Reading a nanobody interface on a DUF1871 family protein, one substitution at a time

The target is a DUF1871 family protein from Streptomyces sp. TRM68367; the stretch used here may be a single domain of it. The name marks a domain of unknown function. The binder is a nanobody, a single antibody domain that reaches its target mainly through three loops, CDR1, CDR2 and CDR3.

The site is mostly helical. Target residues Phe12, Leu13 and Glu16 sit at its centre, with Arg77, Trp81 and Thr84 on one side and a loop region holding Asp18, Ala23, Asp24 and Gln27 on the other. It therefore mixes greasy, aromatic and charged patches.

All the structures are modelled, and every effect described rests on how a structure prediction model rates the interface, not on a measurement.

Target sequence: MQPVDVHSNLRFLLNEWDPVGVADTVQDEYDCLIDPLLTRLRAGAGRAAIGEFLGSELEDHFALDPQPQEVDQLADRLVAWWSTIGAA
Starting binder sequence: QVQLQESGGGLVQAGGSLRLSCAASGNTDSIRSYGWYRQAPGKEREFVAGIVRGITYYADSVKGRFTISRDNAKNTVYLQMNSLKPEDTAVYYCAAWPRFSSDYYWGQGTQVTVSS

The two are predicted to dock like this:
């Protein structure tokens, strides 16, 4: 099992997404999402499951009103990313 | 549509430096972020560096040695690679992610070979 630095990559993707709007000043705001997302991706979760998790976290953890388009876009990006790095 | 073209690869001795360029053309106004990835033969493609709105991100293996930067006027992103090691040998790919798309755009890659 060769570690690919997926944590750094996922942190980059989450801060690109930045639904709270703080990535210019804080780069660890979404780090709590990294391990739960990796667990799901390693278990073979698809777009729908990833999107459900993201929407739930925006509402429950970050107290935001989840925008379906932004949630679905990141979910698609994460599934595509996971496939591209050969971890799927 | 966005097209990405990498350049600047080549053969270099360990300890040396190279600067890679990734020129973007097409509908580049929509590009939100750029990244550099690399893939050695028989290995998975791995993250090297990313940039979004001036904030830079690096894989642990390249921190302090590589610098990603962007020239908005030229629609070009760079990877300055210093203190190169043989383990940095790979094909380096540029990636771009448009603001309103789930699709990544990838370049064709540029070979970097670091000899000991």
């Amino acid at each position: 099992m060769q570690p690919v630095d997926v944590h750094s990559n996922l942190r980059f993707l989450l801060n690109e997404w930045d639904p709270v709007g703080v990535a210019d000043t804080v780069q660890d705001e979404y780090d709590c999402l990294i391990d739960p997302l990796l667990t799901r991706l390693r278990a073979g979760a698809g777009r729908a499951a990833i999107g459900e998790f993201l929407g739930s976290e925006l509402e429950d953890h970050f107290a935001l009103d989840p925008q379906p388009q932004e949630v679905d876009q990141l979910a698609d990006r994460l599934v595509a990313w996971w496939s591209t790095i050969g971890a799927a | 549509q966005v097209q990405l073209q990498e350049s600047g690869g080549g053969l270099v001795q360990a300890g040396g430096s190279l600067r890679l360029s990734c020129a973007a053309s097409g509908n580049t106004d929509s590009i939100r972020s750029y990244g550099w990835y690399r893939q050695a033969p028989g290995k998975e493609r791995e993250f090297v560096a990313g940039i979004v709105r001036g904030i830079t991100y690096y894989a642990d293996s390249v921190k302090g040695r590589f610098t990603i930067s962007r020239d908005n006027a030229k629609n070009t992103v760079y990877l300055q690679m210093n203190s190169l090691k043989p383990e940095d040998t790979a094909v380096y790919y540029c990636a771009a992610w448009p603001r309103f798309s789930s699709d990544y755009y990838w370049g064709q890659g540029t070979q970097v070979t670091v000899s000991s």

Residues are numbered sequentially along each chain, so binder numbers may differ from standard antibody numbering. In the starting model, CDR1 meets Glu16 through Arg32 and Ser33. CDR2 lays Tyr57 across Arg11, Phe12, Asn15 and Gln27, while its Arg53 pairs with Asp18 and Asp24. CDR3 brings Trp97 to Leu13, Glu16 and Arg77, and Tyr104 to Trp81. This is the first baseline; each design below is compared with the best one so far.

1. What's the verdict on I51N/I55Y/Y104L, two substitutions in CDR2 and one in CDR3? Unfavourable, with much weaker binding predicted, so the baseline stays. Before the change, binder Ile55 rests on the target's Gln27 and Tyr104 on its Trp81, while Ile51 only grazes Phe12. Afterwards the model cannot place any of the three with confidence. Putting polar asparagine where Ile51 nears Phe12 may contribute, but the three changes cannot be separated.

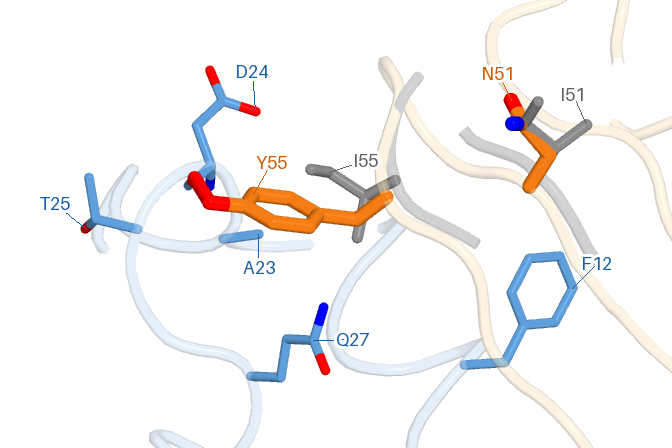
Close-up of I51N and I55Y near target residues Phe12, Ala23, Asp24 and Gln27, with the old side chains gray, the new ones orange and the target's residues blue. Here and below, any dashes link polar atoms that lie close in one sampled model; the text goes by what most predictions agree on, which may be fewer bonds.

2. Is it true, as my colleague thinks, that the Y104H variant binds the target more poorly than the baseline? Yes, your colleague is right: predicted binding is far weaker, and the baseline is kept. This is a lone substitution in CDR3, so the loss belongs to it. Tyr104 starts out against the target's Trp81, whereas His104 has no reliable position in the model. Histidine's ring is smaller, but the contacts alone don't explain so large a drop.

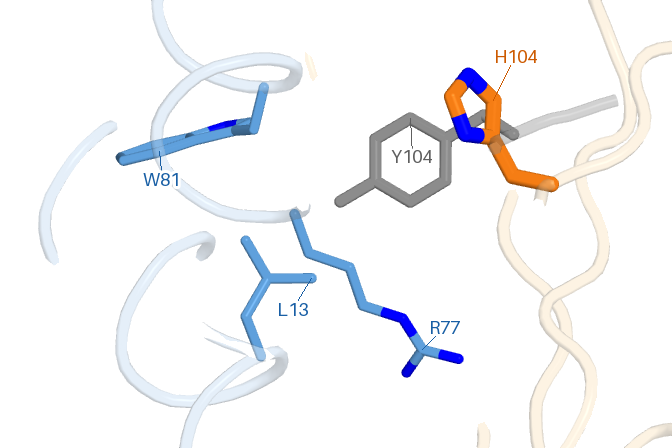
Close-up of Y104H beside target residues Leu13, Arg77 and Trp81.

3. Would the W97L/Y104P variant hurt the binder's grip on the target? No, predicted binding holds about steady, and with no gain the baseline remains. In CDR3, Trp97 covers the target's Leu13, Glu16 and Arg77; Leu97 sits on Phe12 instead. Pro104 loses Trp81 and finds no lasting partner. Binder Ser33 also gives up its hydrogen bond to Glu16, while Ser102 gains contact with Arg77. The likely reading is that small gains and losses offset each other.

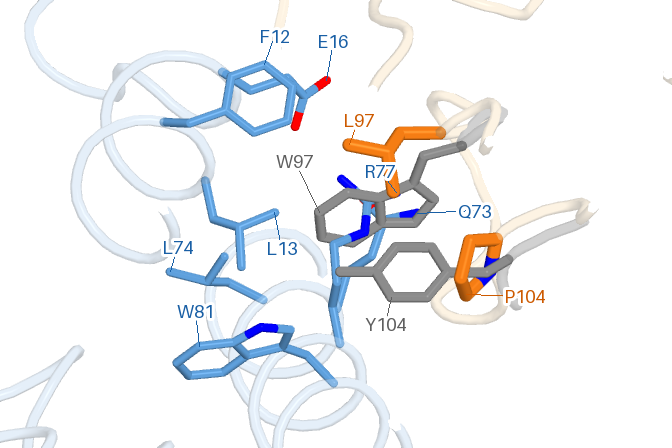
Close-up of W97L and Y104P near target residues Phe12, Leu13, Glu16, Arg77 and Trp81.

4. What does G50R do to the binder's affinity for the target? It lowers it sharply, by prediction, and the baseline is unchanged. Gly50 lies in CDR2, just within reach of the target's Phe12. Once arginine replaces it, the model loses confidence in the arrangement. Glycine has no side chain, so the probable problem is room: a long arginine has to fit where there was almost nothing.

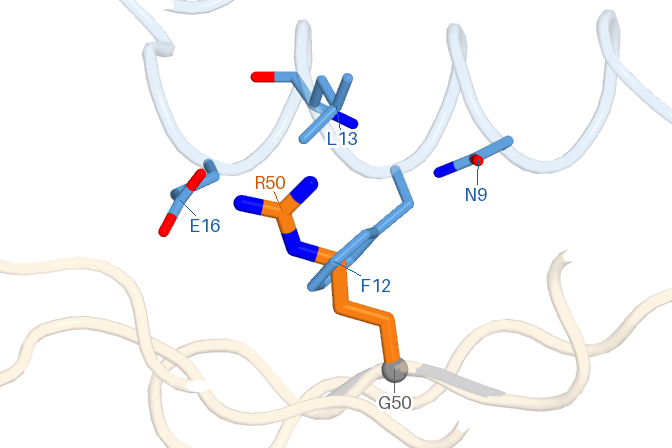
Close-up of G50R, laid onto the earlier design's pose, near target residues Asn9, Phe12, Leu13 and Glu16.

5. What's the verdict on R32L/P98L/R99L, one substitution in CDR1 and two in CDR3? Unfavourable, with weaker binding predicted; the baseline stands. Arg32's side chain hydrogen-bonds to the backbone of the target's Glu16, Pro98 makes a backbone hydrogen bond to Arg77, and Arg99 only skims Gln73 and Arg77. None of the replacements is confidently placed. Leucine cannot supply arginine's charge or hydrogen bonds beside Glu16, which may be part of the cost, though the three changes arrive together.

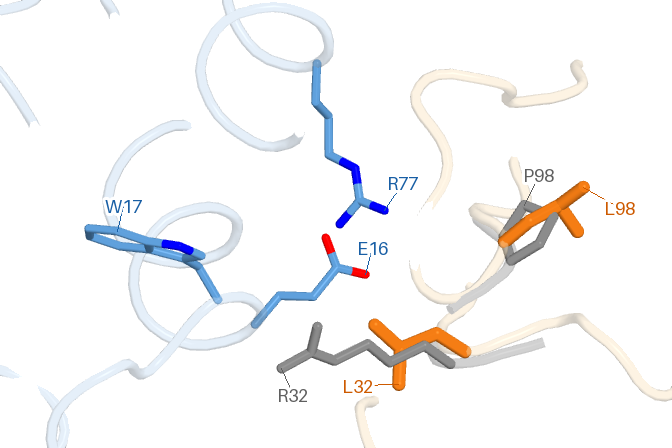
Close-up of R32L and P98L near target residues Glu16, Trp17 and Arg77.

6. Is it true, as my colleague thinks, that the G50V/R99Q variant binds more poorly than the baseline? Yes, the model agrees, and by a wide margin, so nothing is carried forward. Both starting residues touch the target only lightly: Gly50 near Phe12, Arg99 near Gln73 and Arg77. Neither Val50 nor Gln99 gets a dependable position. Valine is far smaller than arginine but still adds bulk at a glycine, a plausible factor that this pair cannot prove.

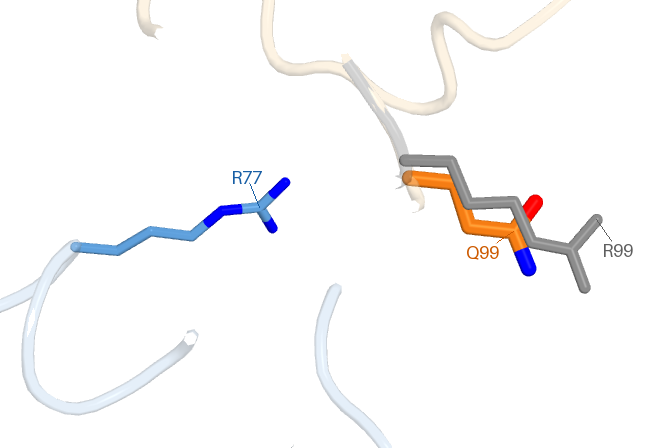
Close-up of R99Q, laid onto the earlier design's pose, near target residue Arg77.

7. Would Y34F/R53P/Y57R hurt the binder's grip on the target? Yes, it is predicted to weaken binding, and the baseline holds. Tyr34, in CDR1, is only a light neighbour of Phe12. The two CDR2 residues do more: Arg53 forms salt bridges with the target's Asp18 and Asp24, and Tyr57 spreads over Arg11, Phe12, Asn15 and Gln27. All three new residues are placed without confidence. Proline carries no charge to answer those two acids, one likely contributor among three changes.

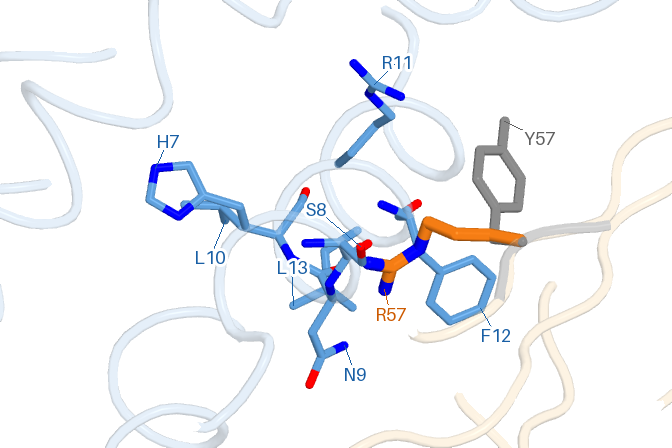
Close-up of Y57R, laid onto the earlier design's pose, near target residues Ser8, Asn9, Arg11 and Phe12.

8. What does G50K do to the binder's affinity for the target? The prediction is a large drop, and the baseline is retained. This is again a single change at the CDR2 glycine beside Phe12, and again the model has no trustworthy arrangement to offer. Lysine is long and flexible, so lack of space is the simplest inference here too.

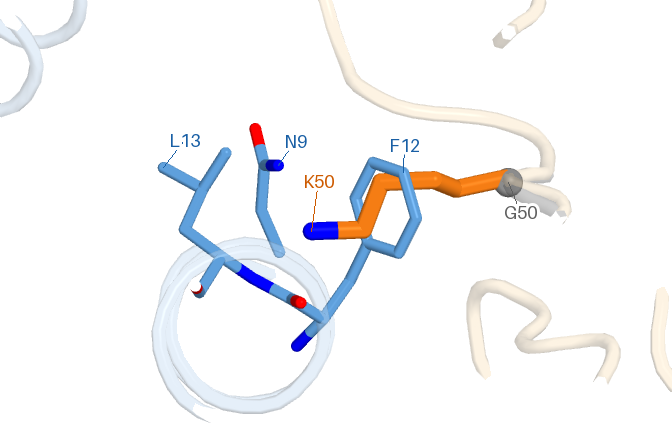
Close-up of G50K, laid onto the earlier design's pose, near target residues Asn9, Phe12 and Leu13.

9. What's the verdict on P98K/Y104H, both in CDR3? Unfavourable: binding is predicted to be weaker, and the baseline stays in place. Pro98 begins with a backbone hydrogen bond to the target's Arg77, and Tyr104 with its contact on Trp81. Neither replacement is reliably positioned. Lysine brings a positive charge close to positively charged Arg77, which may add to the trouble, but the pair doesn't show how the loss divides.

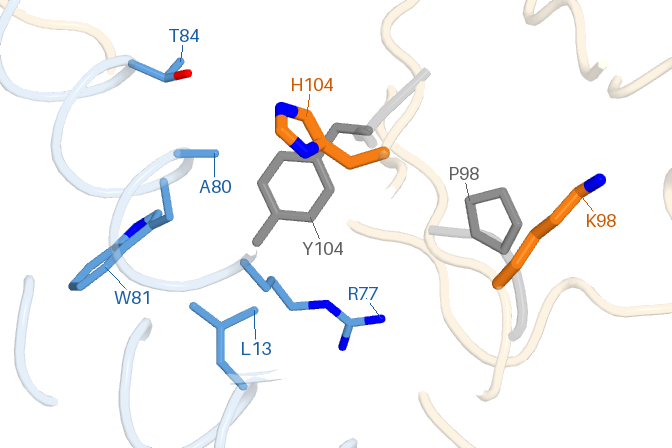
Close-up of P98K and Y104H near target residues Arg77, Trp81 and Thr84.

10. Is it true, as my colleague thinks, that the I55N/W97L variant binds more poorly than the baseline? No, it is predicted to bind more strongly, and it becomes the new baseline. In CDR2, Ile55 touches Gln27; Asn55 keeps that contact and its side chain adds a hydrogen bond to the backbone of the target's Ala23. In CDR3, Leu97 still covers Glu16 and Arg77 but leaves Leu13. Tyr104 now hydrogen-bonds to Glu16, while Pro98 loses its bond to Arg77. Asparagine's polarity probably suits the loop at Ala23, though the gain belongs to the pair.

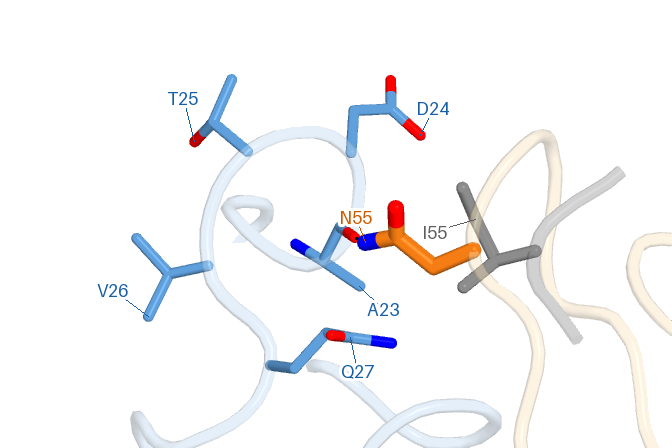
Close-up of I55N near target residues Ala23, Asp24 and Gln27.

11. Would L97I/F100L hurt the binder's grip on the target? Yes, predicted binding weakens, so the baseline keeps its place. Yet Ile97 retains Glu16 and Arg77 and adds Phe12, and Leu100 makes a backbone hydrogen bond to Gln73, which Phe100 had only brushed. Against that, Ser33 loses its hydrogen bond to Glu16, Val52 leaves Asn15, and Asn55 leaves Gln27. These mixed contacts don't settle why the design falls behind.

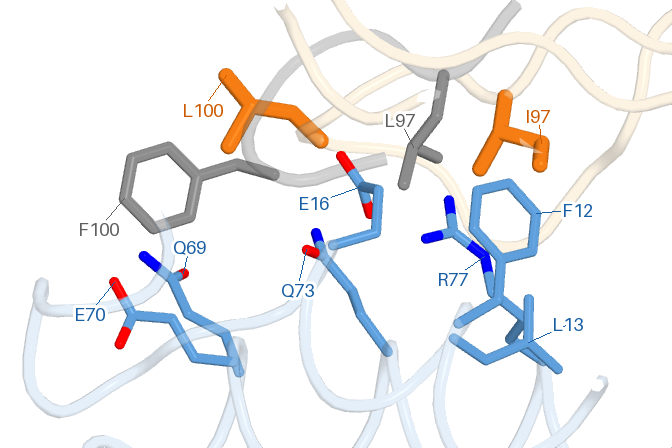
Close-up of L97I and F100L near target residues Phe12, Glu16, Gln73 and Arg77.

12. What does S101P/Y104Q do to the binder's affinity for the target? Nothing meaningful; it is predicted to hold about steady, and the baseline is not replaced. Both changes are in CDR3. Ser101 gives up its backbone hydrogen bond to the target's Arg77, and Gln104 drops the bond Tyr104 made to Glu16. Elsewhere, binder Arg32 gains a salt bridge with Glu16 and Leu97 reaches Phe12. The new contacts may roughly pay for the lost ones.

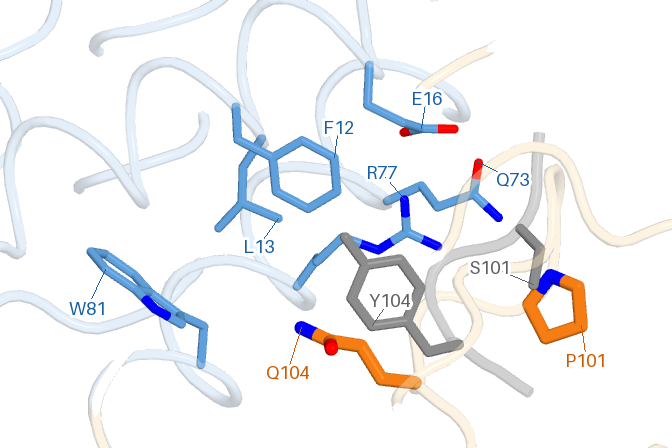
Close-up of S101P and Y104Q near target residues Glu16, Gln73, Arg77 and Trp81.

13. What's the verdict on G50R/I51T/Y57K, all in CDR2? Unfavourable, with far weaker binding predicted, and the baseline remains. Gly50 and Ile51 sit lightly near Phe12, while Tyr57 covers Arg11, Phe12, Asn15 and Gln27. None of the three replacements is placed with confidence. Lysine has no aromatic ring to lay over Phe12, and arginine again adds bulk at the glycine; either could matter, and the design doesn't separate them.

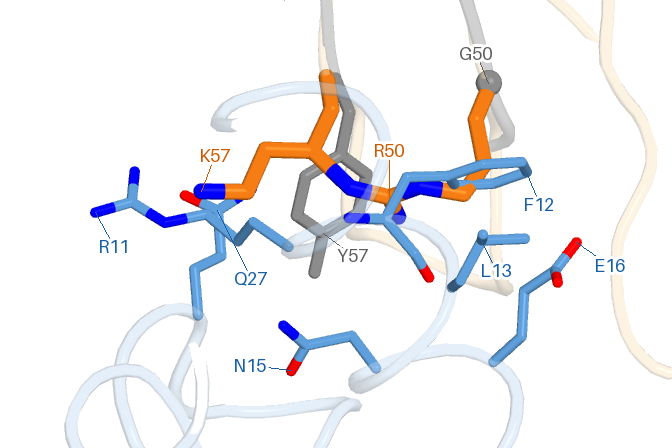
Close-up of G50R and Y57K, laid onto the earlier design's pose, near target residues Arg11, Phe12, Asn15 and Gln27.

14. Is it true, as my colleague thinks, that the R32I/R53L/L97F variant binds more poorly than the baseline? Yes, that is the prediction, and the baseline is kept. Arg32 holds the backbone of Glu16 through its side chain, Arg53 pairs with Asp18 and Asp24, and Leu97 rests on Glu16 and Arg77. All three positions lose their confident placement. Two positive charges disappear from beside acidic target residues, a reasonable suspect, though L97F may share the blame.

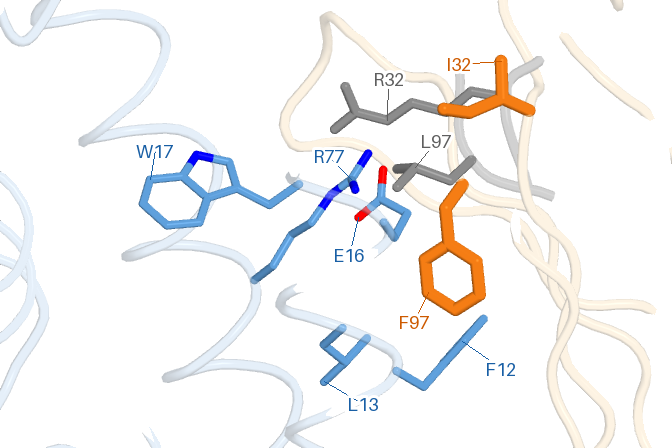
Close-up of R32I and L97F near target residues Phe12, Glu16, Trp17 and Arg77.

15. Would S33G/G35Y/Y58W hurt the binder's grip on the target? Yes, it is predicted to weaken binding greatly, and the baseline goes on unchanged. In CDR1, Ser33 touches Phe12 and hydrogen-bonds to Glu16, and Gly35 lies just by Phe12. In CDR2, Tyr58 is a slight neighbour of Ser8. The model is unsure of all three new residues. A bulky tyrosine in place of Gly35 may crowd the space near Phe12, but the combination hides each share.

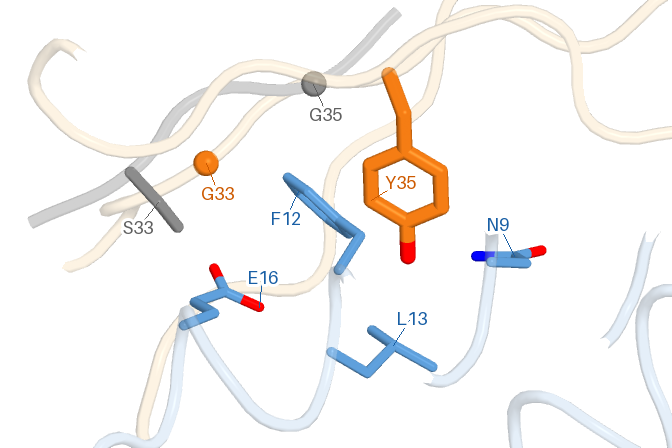
Close-up of S33G and G35Y near target residues Asn9, Phe12, Leu13 and Glu16.

16. What does S33A/S102P/Y104L do to the binder's affinity for the target? It raises it, by prediction, and this design becomes the baseline. Ala33 loses serine's hydrogen bond to Glu16 but still sits against Phe12 and Glu16. In CDR3, Pro102 settles on Asp76 and Arg77, and Leu104 trades Glu16 for Arg77. Asn55 also gains a hydrogen bond to Asp24. The serine's hydrogen bond seems dispensable in this setting; which change brings the benefit is unresolved.

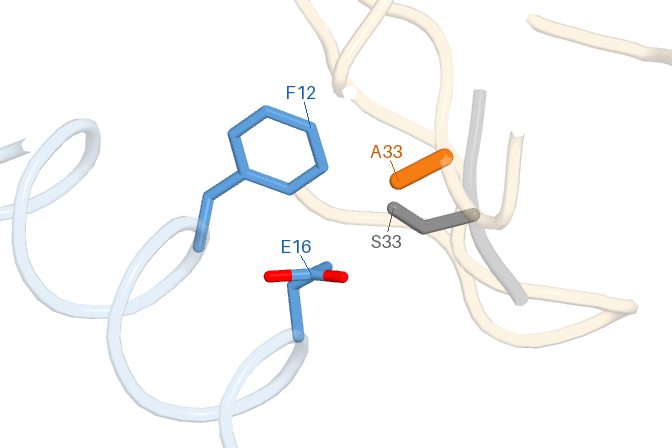
Close-up of S33A near target residues Phe12 and Glu16.

17. What's the verdict on P98L? Favourable: binding is predicted to improve, and the variant becomes the baseline. It is a single CDR3 change, so the gain is its own. Leu98 keeps the backbone hydrogen bond to the target's Arg77 that Pro98 made. Nearby, Ala33 loses contact with Glu16 and Leu104 with Arg77. No new contact accounts for the improvement, so its cause stays open.

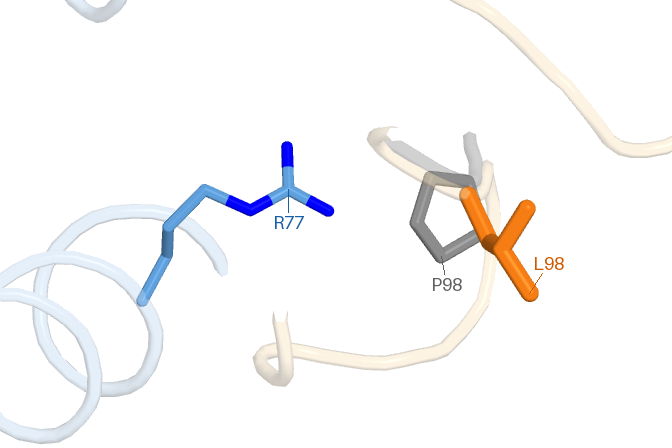
Close-up of P98L near target residue Arg77.

18. Is it true, as my colleague thinks, that the Y57W variant binds more poorly than the baseline? Yes, and the predicted loss is large, so the baseline stands. Trp57 still covers Phe12, Asn15 and Gln27 but leaves Arg11. Around it, Arg53 gains a salt bridge with Asp18 while Asn55 loses its hydrogen bond to Asp24. Tryptophan is larger than tyrosine and may disturb a close fit, even with the aromatic character kept.

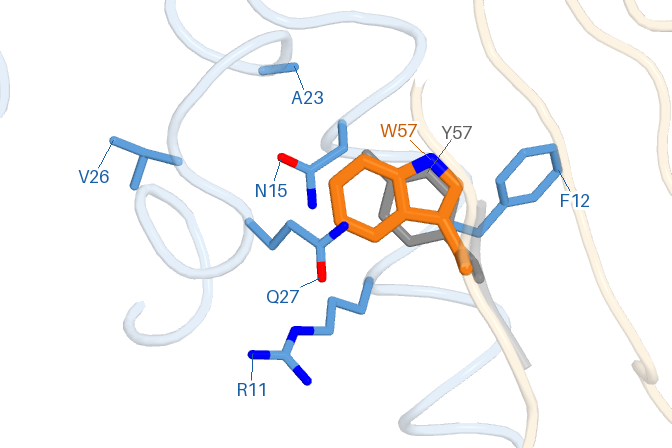
Close-up of Y57W near target residues Arg11, Phe12, Asn15 and Gln27.

19. Would I51Q/R53L/R99I hurt the binder's grip on the target? Yes, it is predicted to weaken it, and the baseline is not replaced. Gln51 stays at the edge of Phe12, as Ile51 did. Leu53 loses the salt bridge with Asp24, and Asn55 loses its hydrogen bond to the same residue. Ile99 does gain a backbone hydrogen bond to Gln73. Leucine cannot pair with an acid as arginine does, a likely part of the loss.

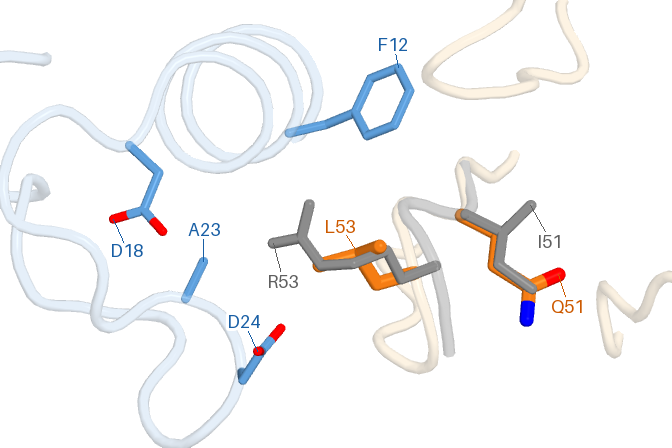
Close-up of I51Q and R53L near target residues Phe12, Asp18, Ala23 and Asp24.

The best design overall is therefore the one reached with P98L. It carries S33A, I55N, W97L, P98L, S102P and Y104L, and is predicted to bind far better than the start, with moderate confidence in its modelled interface.

Final binder sequence: QVQLQESGGGLVQAGGSLRLSCAASGNTDSIRAYGWYRQAPGKEREFVAGIVRGNTYYADSVKGRFTISRDNAKNTVYLQMNSLKPEDTAVYYCAALLRFSPDLYWGQGTQVTVSS

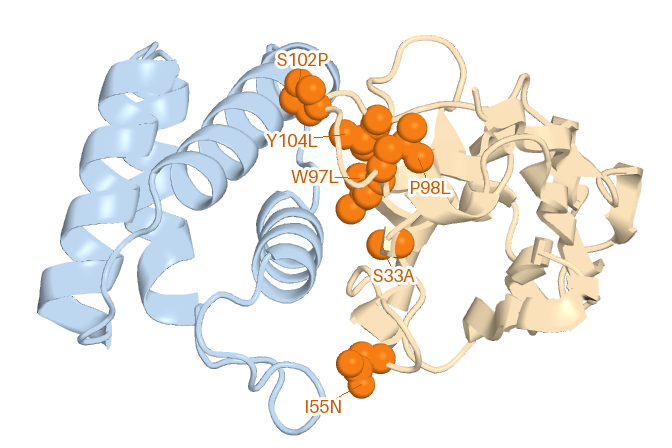
The whole final complex, with the target pale blue, the binder pale orange and the side chains that differ from the start shown as orange spheres.

So what does this target want from a binder, as far as the predictions go? They favor a small, snug CDR2 around Phe12. Gly50 should stay glycine: arginine and lysine each fail alone, and valine fails in company. Tyr57 should stay tyrosine, since tryptophan alone is costly and designs with arginine or lysine there also lose.

Near the acidic residues, a positive charge looks useful. Arg53 faces Asp24, and Arg32 meets Glu16; every design that replaces either one falls behind, though always alongside other changes. At position 55, a small polar side chain such as asparagine can reach Ala23 and Asp24.

CDR3 seems to prefer moderate, greasy side chains over Arg77 and its neighbours. Leucine at 98 is the clearest case, because it helps alone. Leucine at 97, proline at 102 and leucine at 104 appear in improved designs, but only in combination, and leucine at 104 also appears in a losing one. Histidine at 104 is best avoided, and lysine at 98 is doubtful next to Arg77.

In CDR1, alanine at 33 is tolerated within an improved design, so contact with Phe12 may matter more there than a hydrogen bond to Glu16. Above all, the predictions favor keeping what already fits and testing changes singly, since a combination rarely reveals which part did the work.